The target is a HEPN domain-containing protein.

Target sequence: MKEQVVKEWIERGKHDLEVAKILLAEEGYFDVVLFHLHQAVEKYLKGFLIHKGWELKKIHDLELLVTEAMSFDDVFQKYLDFGRKLTAFYYEGRYPPGPITPYSKEEVEKMIETAEEIINKLKEGIE

Starting binder sequence: SMTREEAIEEALDNAVFYTRQGIPERVIKRIVKYVIFADSGETDEDAKNAFIDEVVEEGKRRAAQ

All structures and outcomes here, whether gains, losses or ties, are computed rather than measured.

Problem: I need a binder at least as good as the reference, the best design so far. Does the binder substitution p.Tyr34Met clear that bar?

Solution: Yes, it roughly matches the start in predicted affinity, but ties are not carried forward. On binder helix 2, methionine keeps tyrosine's packing against target His15 and Glu18 while losing Ile22, which suggests that the ring is dispensable.

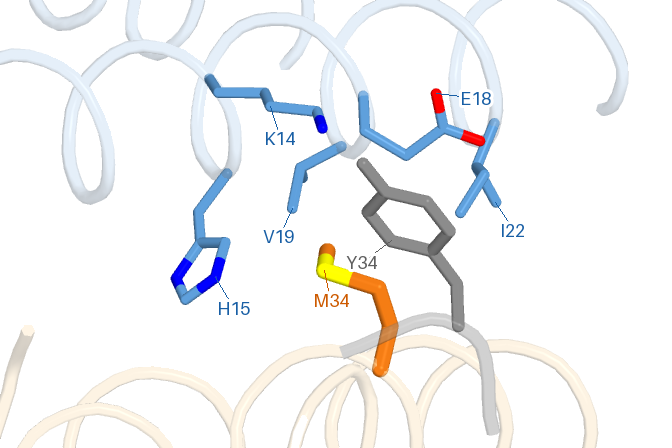
Binder p.Tyr34Met (old side chain gray, new orange) with target His15, Glu18 and Ile22 (blue). Throughout, dashed lines are the polar contacts of just the one model drawn; a bond that most other predictions lack is treated as absent in the text.

Problem: Would p.Ile23Thr be considered an affinity-maturing substitution?

Solution: No, predicted affinity erodes sharply. Ile23, in the binder loop between helices 1 and 2, rests against target Tyr29 and Val32. The variant cannot be placed reliably, perhaps because the smaller, polar threonine covers this hydrophobic patch poorly.

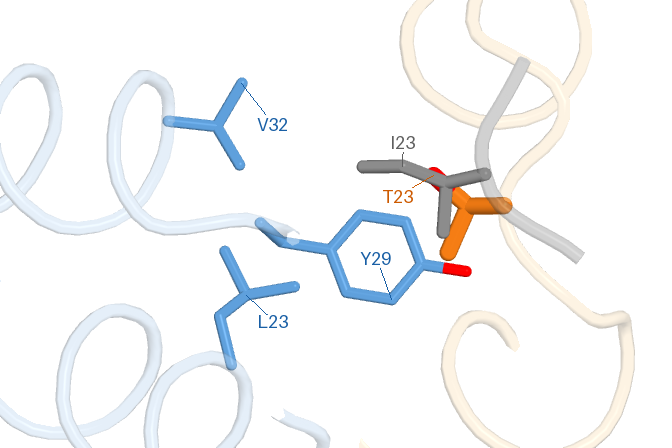
Binder p.Ile23Thr with target Leu23, Tyr29 and Val32.

Problem: True or false: p.Glu10Leu + p.Arg26Lys + p.Tyr34Arg would boost affinity.

Solution: False; computed affinity goes down. On binder helix 1, Leu10 gives up glutamate's salt bridge to target Arg12 and hydrogen bond to His15. On helix 2, Lys26 loses the bridge to target Glu26, while Arg34 trades packing for a bridge to target Glu18. Binder Met2 also loses packing, and no single substitution can be blamed.

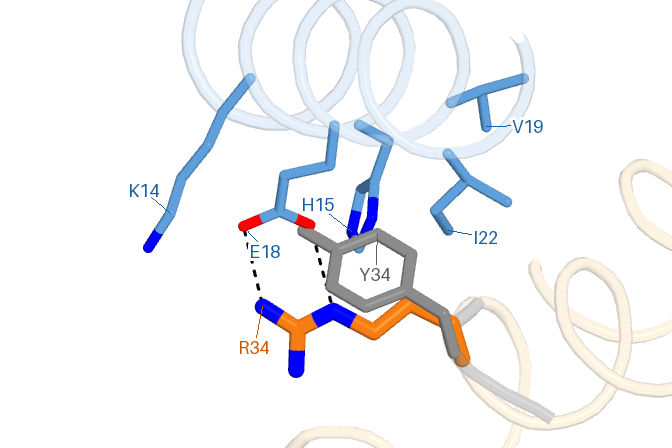
Binder p.Tyr34Arg with target His15, Glu18 and Ile22.

Problem: Hypothetically, would p.Glu6Gln + p.Tyr18Ile + p.Arg30Leu make binding worse or better?

Solution: Worse, by prediction. On binder helix 1, Ile18 loses tyrosine's packing against target Val32 and His36 and its hydrogen bond to His36, while Gln6 makes no lasting contact. On helix 2, Leu30 forfeits a salt bridge to target Glu26 and only grazes Ile22. Their separate costs are unknown.

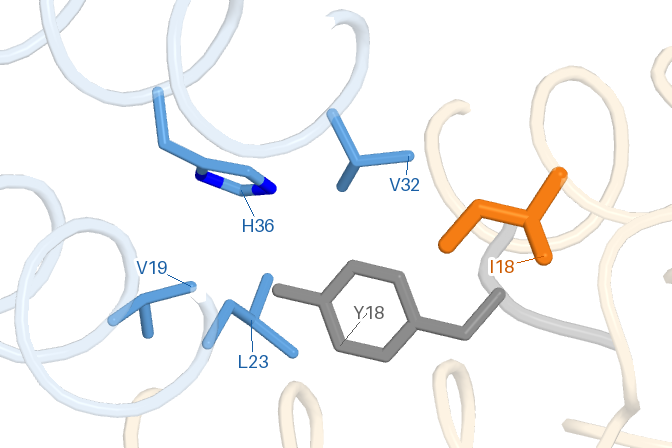
Binder p.Tyr18Ile with target Val32 and His36.

Problem: Is the p.Ile31Asp variant at least as good as the reference?

Solution: No, it is predicted to fall far short. Ile31 on binder helix 2 nestles against target Val19, Ile22 and Leu23. Aspartate yields no dependable binding mode, probably because burying a charge among these hydrocarbon side chains is costly.

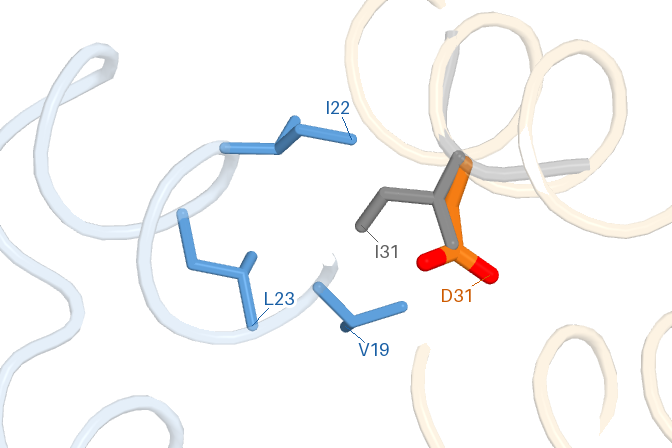
Binder p.Ile31Asp, overlaid on the reference pose, with target Val19, Ile22 and Leu23.

Problem: Does p.Pro24Leu mature affinity?

Solution: No, modelled affinity stays flat. In the binder loop, proline's packing against target Tyr29 gives way to a backbone hydrogen bond with the same residue, apparently an even trade.

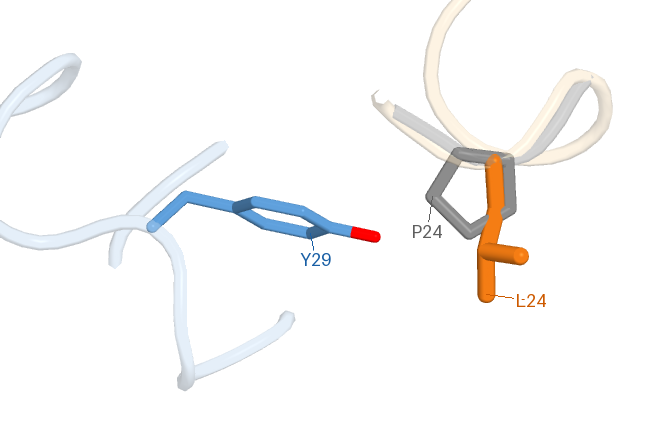
Binder p.Pro24Leu with target Tyr29.

Problem: True or false: p.Val27Tyr + p.Arg30Lys + p.Tyr34Gln would strengthen binding.

Solution: False; predicted affinity drops steeply. In the reference, these binder helix 2 residues together cover target His15, Glu18, Ile22 and Glu26. The variant has no trustworthy placement, so its contacts cannot reveal which substitution matters.

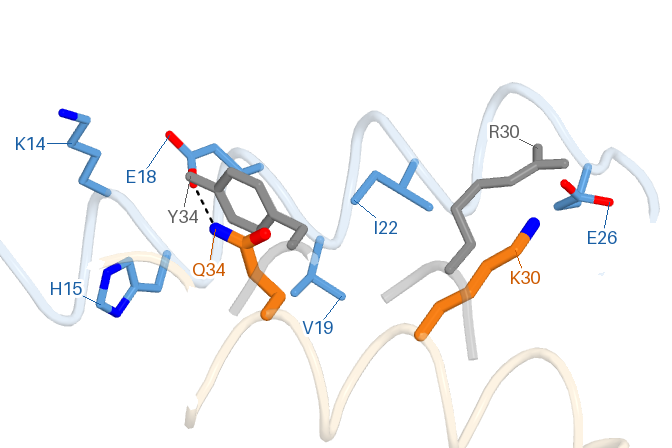
Binder p.Arg30Lys + p.Tyr34Gln with target His15, Glu18, Ile22 and Glu26.

Problem: Would p.Ile31Phe make this binder worse or better?

Solution: Far worse, by prediction, with no reliable docking against target Val19, Ile22 and Leu23. Phenylalanine is hydrophobic like isoleucine, but its ring is bulkier. Together with the aspartate result, this suggests that the site selects for shape as well as hydrophobicity.

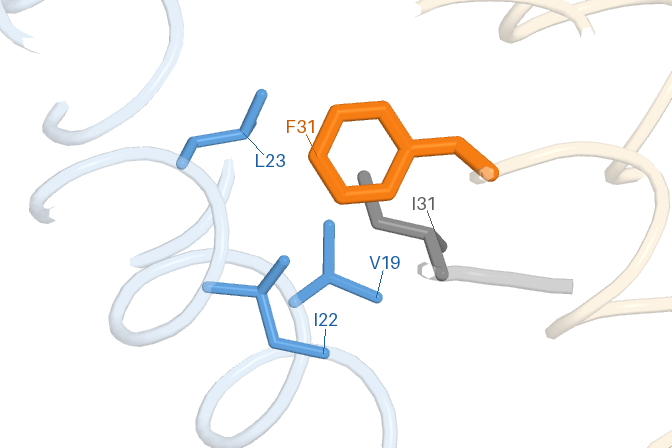
Binder p.Ile31Phe with target Val19, Ile22 and Leu23.

Problem: Does p.Arg26Trp clear the bar set by the reference?

Solution: No, its expected affinity falls short. The binder's tryptophan lies against target Glu26 but cannot form arginine's salt bridge. Packing seems a poor replacement for that charge pair.

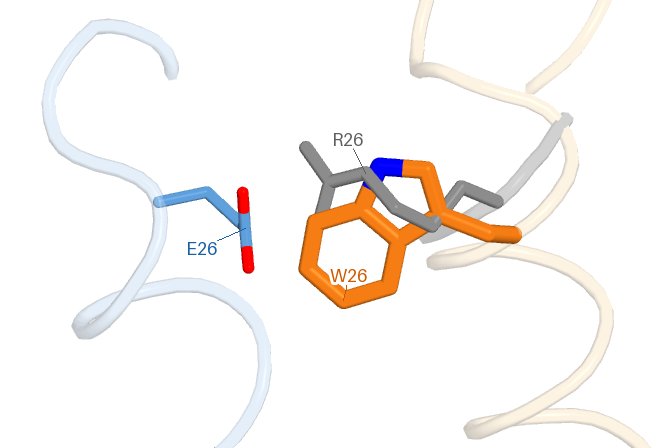
Binder p.Arg26Trp with target Glu26.

Problem: Would p.Met2Asn + p.Glu6Trp + p.Tyr34Met count as affinity maturation?

Solution: No, computed affinity is about unchanged. Near the binder's N-terminus, Asn2 loses methionine's backbone hydrogen bond to target Glu11 and its packing against Arg12 and His15. Binder Trp6 now leans on target Arg12, possibly compensating, and Met34 again covers target His15 and Glu18.

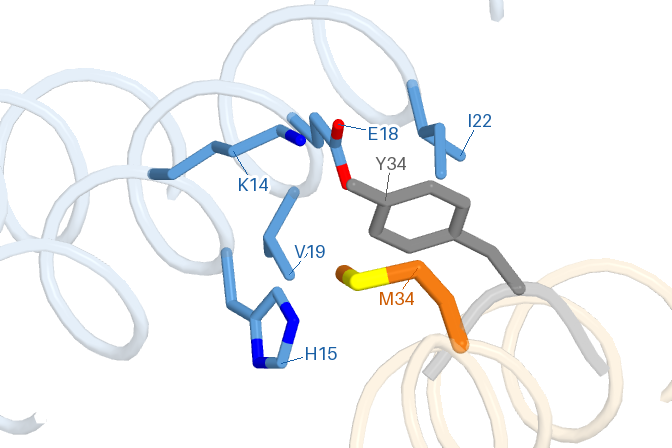
Binder p.Tyr34Met with target His15, Glu18 and Ile22.

Problem: True or false: p.Glu6Gln + p.Ile8Val + p.Val35Ile would raise affinity.

Solution: True, predicted affinity goes up, and this variant becomes the reference. On binder helix 2, Val35 only brushes target His15 and Val19, whereas isoleucine, one carbon larger, settles against Val19. On helix 1, position 6 still just skims target Arg12, and position 8 makes no stable target contact. Fuller packing is a plausible cause, but no variant isolates it.

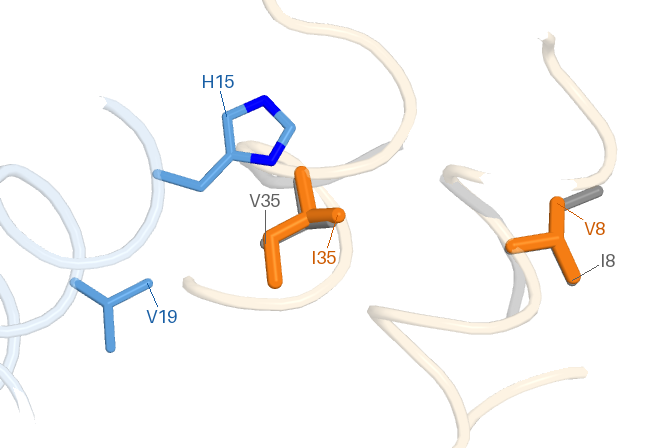
Binder p.Ile8Val + p.Val35Ile with target His15 and Val19.

Problem: Hypothetically, would p.Ala7Lys leave binding worse or better?

Solution: Far better, by prediction, so the substitution is carried forward. Alanine on binder helix 1 has no lasting target contact, while the long, positive lysine forms a salt bridge with target Glu11. That pairing probably drives the gain, though binder Phe17 and Gln21 also pick up packing against target Val32.

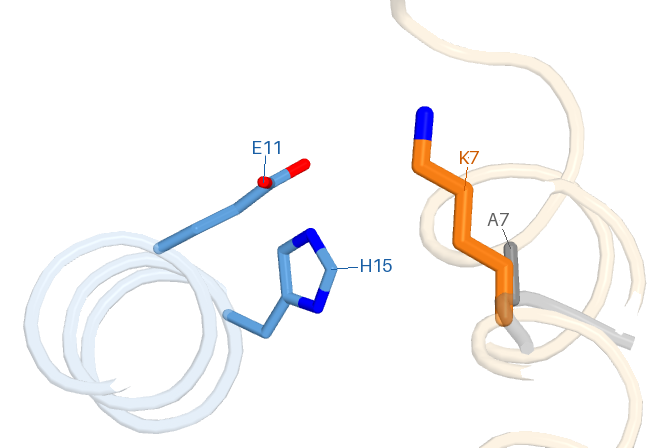
Binder p.Ala7Lys with target Glu11 and His15.

Problem: I need to at least equal the new reference. Does p.Tyr18Leu do so?

Solution: Yes, it surpasses it in predicted affinity and takes its place. Tyrosine's packing and hydrogen bond give way to glancing contacts with target Leu23, Val32 and His36. Binder Ile23 gains target Leu23, but binder Phe17 and Ile23 lose target Val32, and binder Glu10 loses its bridge to target Arg12. These contacts do not readily explain the gain.

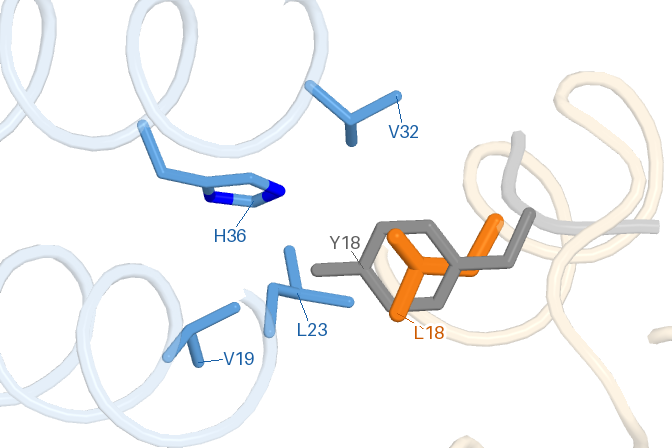
Binder p.Tyr18Leu with target Leu23, Val32 and His36.

Problem: Is p.Tyr34Glu an affinity-maturing substitution?

Solution: No, modelled affinity stays level. Tyrosine's packing against target His15 and Glu18 shifts to Glu18 and Ile22, with the new negative charge close to that of Glu18. Any repulsion may be offset as binder Ile35 meets target His15 and binder Asp39 bridges to target Lys14.

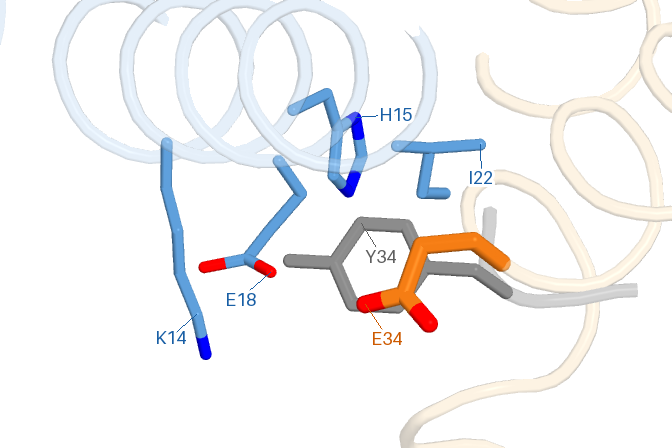
Binder p.Tyr34Glu with target Lys14, His15, Glu18 and Ile22.

Problem: True or false: p.Gln6Gly would boost affinity.

Solution: False; predicted affinity holds steady. Binder Gln6 only grazes target Glu8 and Arg12, and glycine still grazes Arg12, while binder Met2 gains packing against target Glu8. The side chain at position 6 appears to contribute little.

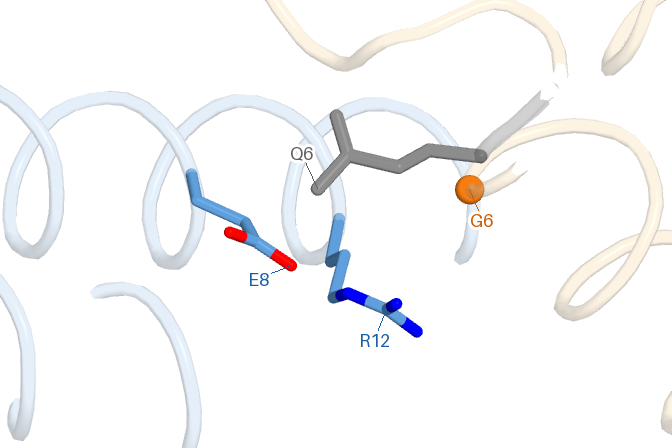
Binder p.Gln6Gly with target Glu8 and Arg12.

Problem: Would p.Asp39Glu make binding worse or better?

Solution: Neither, by prediction. In the binder loop after helix 2, the longer glutamate forms a salt bridge with target Lys14 but, like aspartate, sits near the negative target Glu11. The added bridge brings no evident benefit.

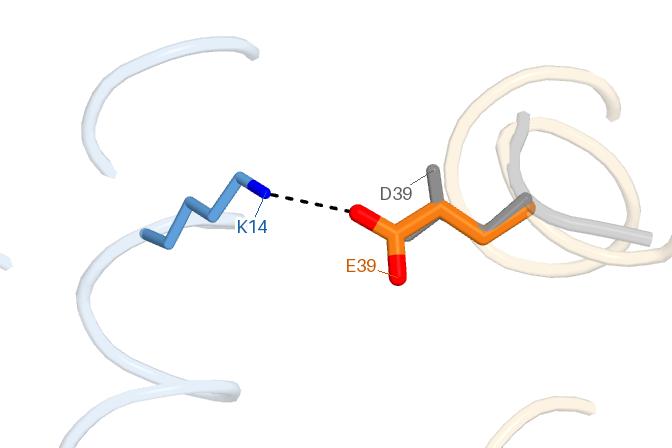
Binder p.Asp39Glu with target Lys14.

Problem: Does the p.Phe17Tyr variant measure up to the reference?

Solution: Yes, it about matches it in computed affinity, so the reference stands. On binder helix 1, either ring lies against target Phe35, and tyrosine also reaches Val32. The extra hydroxyl seems merely tolerated.

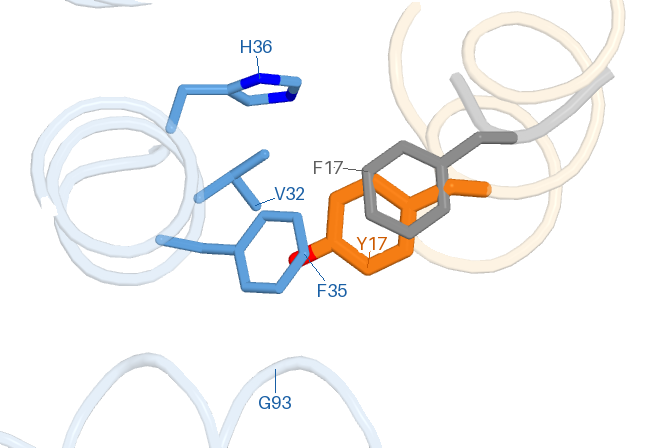
Binder p.Phe17Tyr with target Val32, Phe35 and His36.

The best design overall carries p.Glu6Gln + p.Ala7Lys + p.Ile8Val + p.Tyr18Leu + p.Val35Ile. It is predicted to bind far better than the start, with a confidently modelled interface.

Final sequence: SMTREQKVEEALDNAVFLTRQGIPERVIKRIVKYIIFADSGETDEDAKNAFIDEVVEEGKRRAAQ

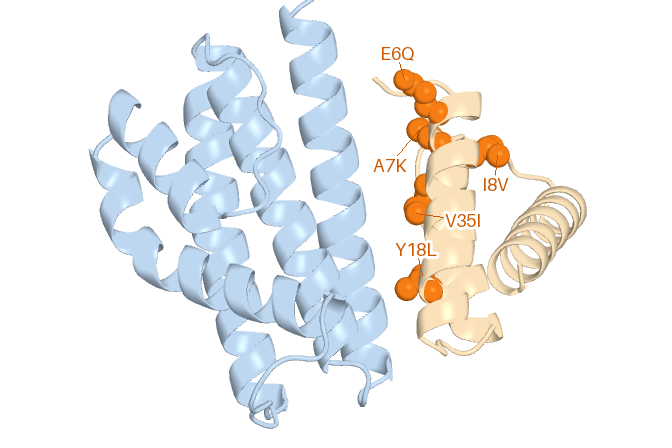
The final complex, with the target pale blue, the binder pale orange and the substituted side chains as orange spheres.

Against this target, the predictions favor aliphatic packing flanked by complementary charges. Binder Ile31 fits target Val19, Ile22 and Leu23, and binder Ile23 covers target Leu23 and Tyr29. Leucine is favored over tyrosine at binder position 18, and isoleucine at 35 may help. Binder Lys7 pairs with target Glu11, and binder Arg26 with target Glu26.

Binder Glu10, Val27 and Arg30 also line the interface and are sensible to keep, although they are changed only in combinations. Binder positions 6 and 34 accept varied side chains, and 17 takes either phenylalanine or tyrosine. The predictions argue against a charge or bulky ring at binder position 31, a small polar residue at 23, and giving up the salt bridge at 26.